Scientist: The target is the sHSP domain of Candida albicans small heat shock protein 21: KYFVGFDDNVKTTEESDKYVVSYDQENLSPDEVNVDFDKQENELIITVTQETEKDGTKKSSTFHSNLKFEKPVNFDDISAEIGEQGVQVTLPKVHADHEKIVNIPIS

The starting binder is an antibody Fv: VH: EVQLVESGAEVKKPGSSVKVSCKASGGTSNSYLISWVRQAPGQGLEWMGRIYPPLGKTRYAQKFQGRVTITADESTSTAYMELSSLRSEDTAVYYCARTEYNLLRRYREYWGQGTTVTVSS VL: QSALTQPASVSGSLGQSVTISCTGTSSEVENPRRVSWYQQHPGKAPNLMIYDTTRASGVSNRFSGSKSGNTASLTISGLQAEDEADYYCSSRTNTAYTVFGGGTKLTVL

A model of the two together, with the target as the first chain:
């Protein structure tokens, strides 16, 4: 939800059985990315650190985002991958939204 | 299962260069790095640098910046490390390592057998 | 000279437990996010044992990793003769560079 910088590259999508979080950044390598999950806060933490060179000067930049989810996430099944457009984190819910208790009226 | 095979031992004179190869077989992950780590006789491990082969993107330890070049050829699954301006202190075993990432849960890391480089006059 | 400090040696008796520490000594590795532990027998390549606090595939549950502040620890319980080796910690810096600790020689008595 928050990052160091001037562009909001993080998007969250909620599906019935999972959350999907995307960080949109080209040219990432796996060792520039840290993805952590805080079980107590039900919170995803993404940190991306890059070193770039412009006009002969090396610059370091850090993106940091904490994303708290309303529904409990199944920590053991979280996955993350790097693709052409950035990092994608898949966070399955403990209980899918379509699983619910149905009240049956008694007459 | 991934296997890494490095090129054979080399004896070099000071001031020359060495290029060590590291060929991988069996790897299927696109989320991987190839790292180079050396170990001088009786000494600890020293990270030299790494490459992310899909992008050709490198990082070099400051100590080796300007002397080391790491490259990769994905079509042959082979990475290379070239160290120039060799000195006797560069005598070491040079390892390559392939790290396959699952960014959260599990990654696997495979090491080559090591290449002995001896720098002597 | 390493930004990660390990004791030069530790020892323990068969069946006992030992703990090897790995402490960040510069701001570049303060609060390391992913500390790995490697075992190296003489003449062999290093073998990954622990990344962060997770055991690598095929590694005995006698090996465990933990961290607190800027110190990571490797604990080996139920020491066996085959555990006698050199052990290295490593971590990434804030700019995705890797550093190794100086190594710890474990002697099993």
């Amino acid at each position: 939800k928050y990052f160091v910088g001037f562009d909001d590259n993080v998007k969250t999508t909620e599906e019935s059985d999972k959350y999907v979080v995307s960080y949109d950044q080209e040219n990432l390598s796996p060792d520039e990315v840290n993805v952590d999950f805080d079980k107590q806060e039900n919170e995803l933490i993404i940190t991306v650190t890059q070193e770039t060179e412009k006009d002969g000067t090396k610059k370091s930049s850090t993106f940091h985002s904490n994303l708290k989810f309303e529904k409990p996430v199944n920590f053991d099944d979280i996955s993350a991958e790097i693709g052409e457009q950035g990092v994608q984190v898949t966070l399955p819910k403990v209980h899918a939204d379509h699983e619910k208790i149905v009240n049956i009226p008694i007459s | 299962e991934v296997q890494l095979v490095e090129s054979g031992a080399e004896v070099k004179k000071p001031g020359s260069s060495v290029k060590v190869s590291c060929k991988a077989s069996g790897g299927t992950s696109n989320s991987y790095l190839i790292s180079w780590v050396r170990q001088a006789p009786g000494q600890g491990l020293e990270w030299m640098g790494r490459i992310y082969p899909p992008l050709g993107k490198t990082r070099y330890a400051q100590k080796f910046q300007g002397r080391v070049t790491i490259t990769a050829d994905e079509s042959t699954s082979t990475a290379y490390m070239e160290l120039s301006s060799l000195r006797s202190e560069d005598t070491a075993v040079y390892y390559c390592a392939r790290t396959e990432y699952n960014l959260l849960r599990r990654y696997r890391e495979y090491w080559g057998q090591g290449t002995t480089v001896t720098v002597s006059s | 000279q390493s930004a990660l400090t390990q004791p030069a040696s530790v020892s323990g008796s068969l069946g006992q437990s030992v703990t090897i520490s790995c402490t960040g000594t510069s701001s570049e590795v303060e609060n390391p996010r992913r500390v790995s532990w490697y075992q190296q027998h003489p003449g062999k390549a290093p073998n990954l044992m622990i990344y962060d606090t997770t055991r690598a595939s095929g590694v005995s549950n006698r090996f465990s990793g933990s961290k607190s502040g800027n110190t990571a620890s490797l604990t080996i319980s139920g020491l066996q003769a085959e555990d006698e080796a050199d052990y290295y910690c490593s971590s990434r810096t804030n700019t995705a560079y890797t550093v190794f600790g100086g190594g710890t020689k474990l002697t099993v008595l």

How does it sit?

Colleague: The structures and outcomes here all come from comparing computed models, not from measurement. Numbering is sequential along each chain; binder residues carry VH or VL, and unprefixed residues are the target's.

The Fv centres on a short helix, P30 to E32. VH R50 forms a salt bridge with D31, VH K57 and VH R59 pair with E32, and VH Y52 and VH Y101 lie against P30. In CDR-H3, VH L103 and VH L104 reach the strand around A80. VL R34 and VL R92 hydrogen-bond to N34, and VL Y97 to E51.

Scientist: Taking that as the template, how does VH R105S rank against it?

Colleague: Level, by prediction, so the template stays. This CDR-H3 arginine only grazes F75 and D76, and serine makes no lasting contact, so there is probably little to lose.

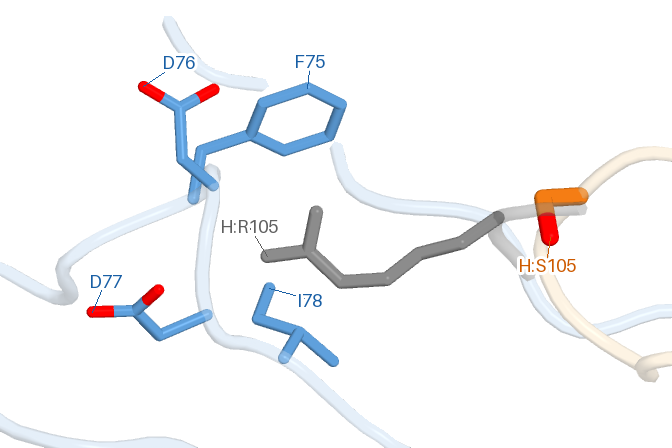
VH R105S near F75 and D76, with the old side chain gray, the new one orange and target residues blue. Only one of the repeated predictions is pictured each time, with dashes for its possible hydrogen bonds; only those that persist from model to model count as bonds in the text.

Scientist: Would VH L55Q with VL R92L/Y97H tighten or loosen the grip?

Colleague: Neither, the models suggest. In CDR-H2, glutamine keeps leucine's contact with N27 and adds a hydrogen bond to the L28 backbone. In CDR-L3, VL L92 still touches D31 but cannot make arginine's hydrogen bonds, while VL H97 bonds to K58 instead of E51. The pose shifts, and gains and losses may cancel.

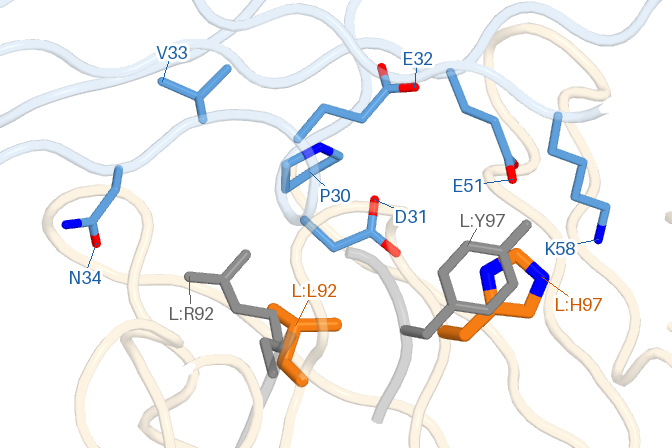
VL R92L/Y97H with D31, N34, E51 and K58.

Scientist: Would ordering VL R92L/A96G/Y97R give me a better binder?

Colleague: No, an equivalent one is predicted. VL R97 replaces tyrosine's hydrogen bond to E51 with a salt bridge, but sits near the like-charged K58. VL L92 and VL G96 hardly reach D31, which may offset any benefit.

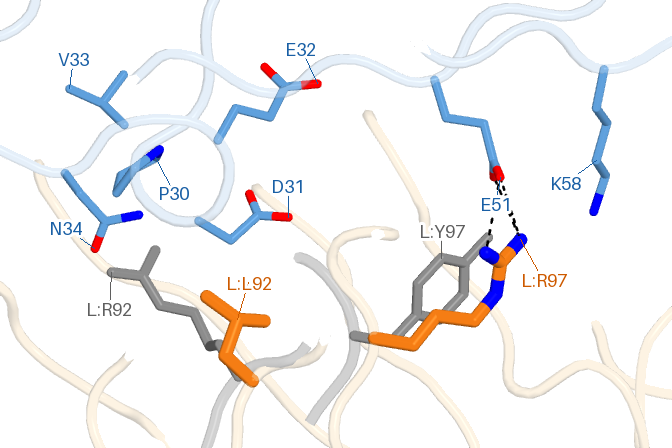
VL R92L/Y97R with D31, N34, E51 and K58.

Scientist: Does VH K57H improve affinity?

Colleague: No, predicted affinity is steady. Histidine rests against N27, giving up lysine's backbone hydrogen bond there and its salt bridge to E32. The pose shifts and VH S31 reaches I106 and S107, perhaps compensating.

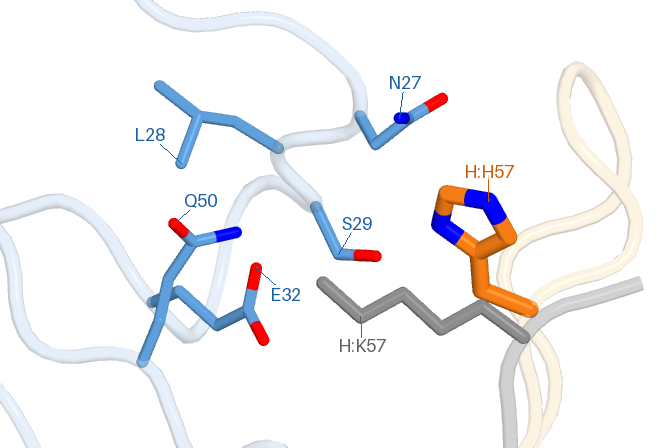
VH K57H with N27 and E32.

Scientist: Where does VH L55N/L103G with VL Y97R rank?

Colleague: Above the template in predicted binding, so this mutant replaces it. VH N55 trades leucine's packing for a hydrogen bond to the N27 backbone, and VL R97 pairs with E51. Glycine at VH 103 gives up most of leucine's contact with P30 and A80 to I82. The pose shifts, and VH L104 leaves I78 and S79 for P30 and V33.

Removing bulk may let that neighbouring leucine settle onto a hydrophobic patch. Still, no mutation is isolated, and VL Y97R also appears in an earlier mutant that ranks level.

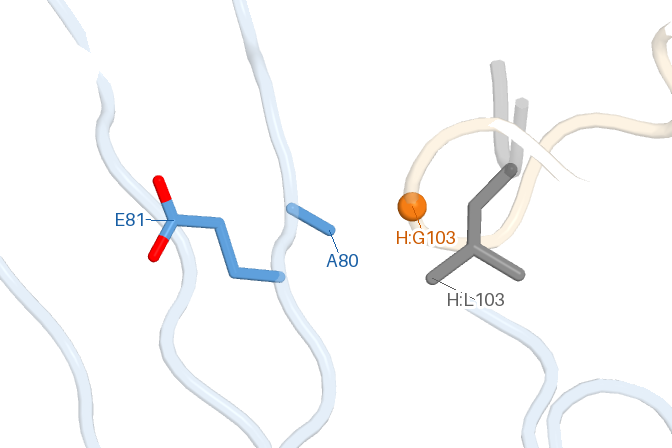
VH L103G near A80 and E81, with the old binder laid onto the new pose.

Scientist: Would VL E28D/P32L/R92L tighten or loosen the grip?

Colleague: Tighten it slightly, as modelled, making this the template. The CDR-L1 positions, VL 28 and VL 32, have no stable target contact before or after. VL L92 stays against D31 but loses arginine's hydrogen bonds to D31, V33 and N34, while VL R34 gains one to the P30 backbone. These contacts don't clearly explain the gain.

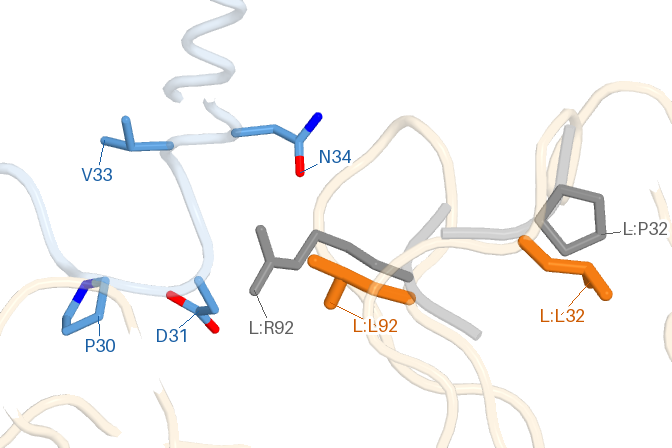
VL P32L/R92L with P30, D31, V33 and N34.

Scientist: Would I get a better binder by ordering VH Y101N?

Colleague: No, a far worse one is predicted. The CDR-H3 tyrosine lies against P30, whereas asparagine loses steady contact with the target. Aromatic rings pack well against proline, and a small amide probably cannot fill that role. The salt bridges from VH R50 to E32 and VH R59 to E51 also disappear, suggesting that the ring helps position the wider interface.

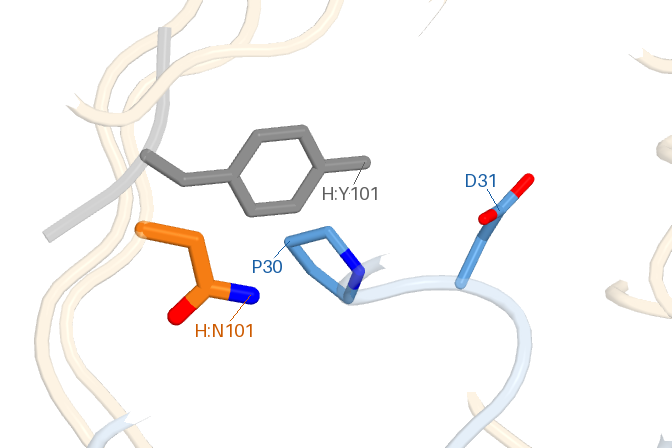
VH Y101N with P30 and D31.

Scientist: Can you tell me whether VH L33Y/N55S/Y101G improves affinity?

Colleague: It doesn't; predicted affinity drops sharply. In the template, these positions touch D31, the N27 backbone and P30, respectively. The mutant cannot be placed reliably, so its contacts are unknown. Losing the VH Y101 ring again is a plausible cause, though the other mutations may contribute.

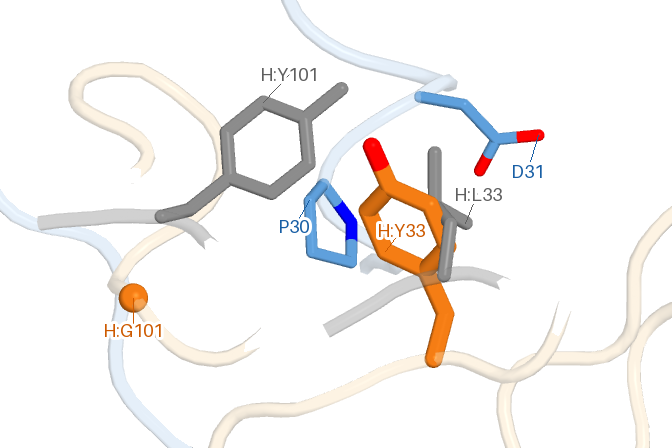
VH L33Y/Y101G with P30 and D31.

Scientist: How should I rank VH I34D/E100D with VL R33N?

Colleague: Below the template, by prediction. VL R33 in CDR-L1 leans on N34, which asparagine only brushes. Neither VH position holds the target before or after, yet VH R50 loses its bonds to S29 and E32. Replacing hydrophobic VH I34 with a charge could disturb the support for CDR-H1, but the effects can't be separated.

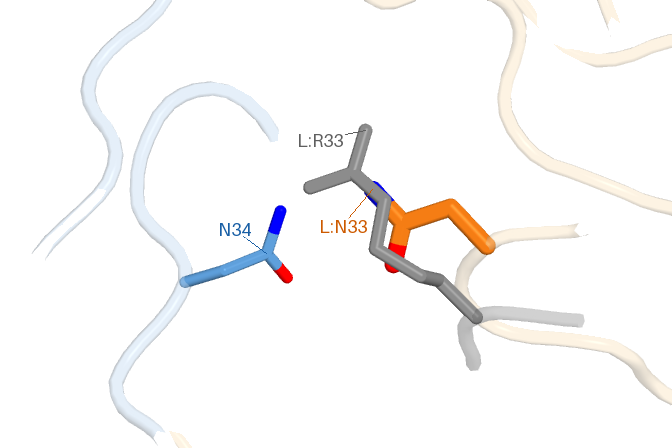
VL R33N with N34.

Scientist: Is the grip tighter or looser with VH L33R/K57Q and VL R33H?

Colleague: Likely neither, going by the models. VH R33 in CDR-H1 keeps leucine's contact with D31 and adds a salt bridge. VH Q57 exchanges the salt bridge to E32 for hydrogen bonds to E32 and the N27 backbone, and VL H33 lets go of N34. The trades may balance, and the template stays.

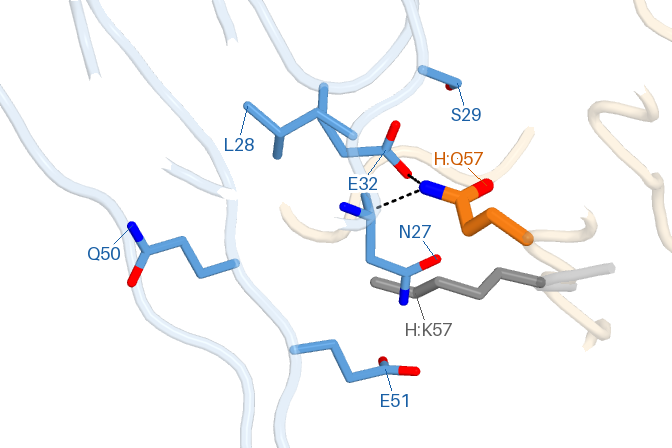
VH K57Q with N27 and E32.

Scientist: Would ordering VH R50K with VL R33T/N94Q get me a better binder?

Colleague: No, a worse one is expected. In CDR-H2, the template's VH R50 engages S29, D31 and E32, while lysine keeps only D31. Arginine's broad, forked tip probably spans these neighbours better. VL T33 also loses N34, so the blame may be shared. VL 94 only skims T49 either way.

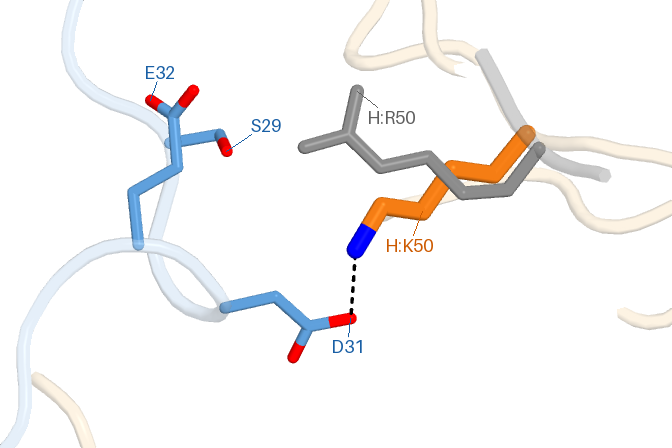
VH R50K with S29, D31 and E32.

Scientist: Does affinity improve with VH R50K/R59K and VL R97N?

Colleague: No, computed affinity drops. VH K50 again holds only D31. VH R59 bridges E32 and E51 and bonds to the T49 backbone, but lysine retains just E51. VL N97 loses its predecessor's salt bridge to E51. Both lysines preserve charge yet lose partners, which suggests that shape matters too on this acidic surface.

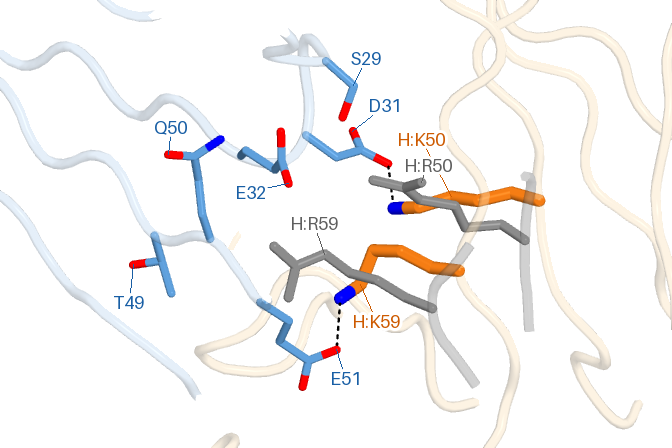
VH R50K/R59K with S29, D31, E32, T49 and E51.

Scientist: How does VH Y107V rank against the template?

Colleague: Slightly above it in the predictions, so it is carried forward. Neither tyrosine nor valine at this CDR-H3 position makes steady contact with the target, so the contacts offer no explanation. An indirect effect on the loop is possible.

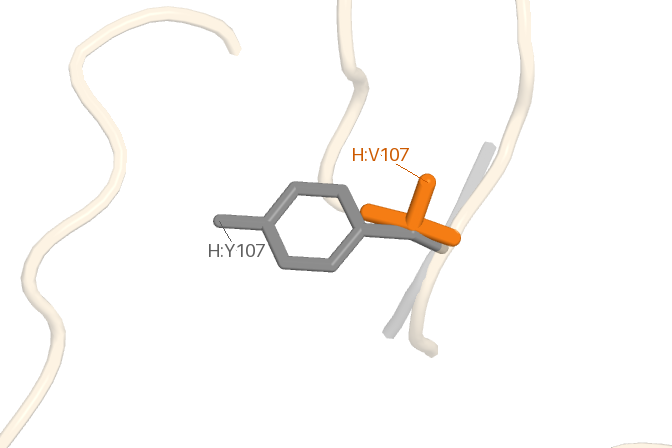
VH Y107V, with no target residue close enough to draw.

Scientist: Would VL N94H tighten or loosen the grip?

Colleague: Neither is expected, so the template stays. Both side chains merely brush T49 from CDR-L3. Elsewhere, VH R59 gains packing against T49 and Q50 while VL R33 and VL L92 lose theirs, with no clear net effect.

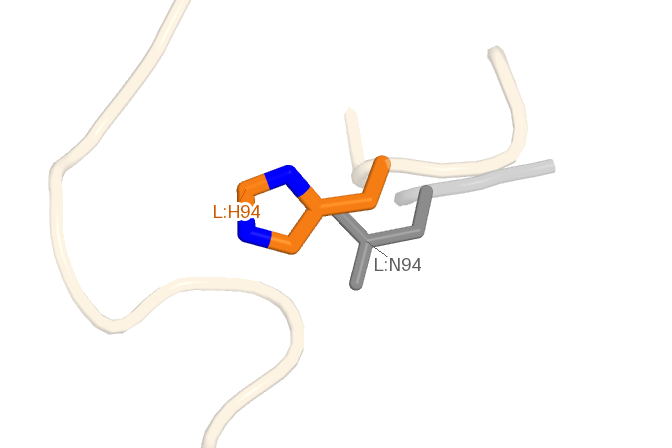
VL N94H, with no target residue close enough to draw.

Scientist: Which design ranks highest overall?

Colleague: The one carrying VH L55N/L103G/Y107V and VL E28D/P32L/R92L/Y97R: VH: EVQLVESGAEVKKPGSSVKVSCKASGGTSNSYLISWVRQAPGQGLEWMGRIYPPNGKTRYAQKFQGRVTITADESTSTAYMELSSLRSEDTAVYYCARTEYNGLRRVREYWGQGTTVTVSS VL: QSALTQPASVSGSLGQSVTISCTGTSSDVENLRRVSWYQQHPGKAPNLMIYDTTRASGVSNRFSGSKSGNTASLTISGLQAEDEADYYCSSLTNTARTVFGGGTKLTVL

It is predicted to bind far better than the start, with moderate confidence in the modelled interface.

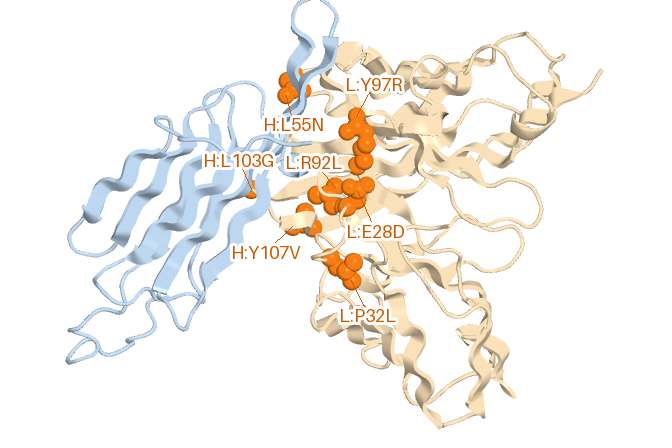
The whole final complex, with the target pale blue, the binder pale orange and side chains that differ from the start as orange spheres.

Scientist: What does this target want from a binder?

Colleague: The predictions favor hydrophobic packing around P30 and arginines facing the acidic residues. The clearest case is the tyrosine at VH 101, joined at P30 by VH Y52. Leucine at VH 104 covers P30, V33, V35, A80 and I82. Arginines at VH 50, VH 59 and VL 97 together engage D31, E32 and E51, while VL R34 bonds to the target's backbone and VL R33 rests on N34. Glycine at VH 103 and asparagine at VH 55 suit this arrangement, although their support, like that for the arginines, comes from combined mutations.

The models disfavor a small residue at VH 101 and, less certainly, lysine in place of the bridging arginines or a charge at VH 34. They also suggest that adding a salt bridge brings little when other contacts are given up alongside it.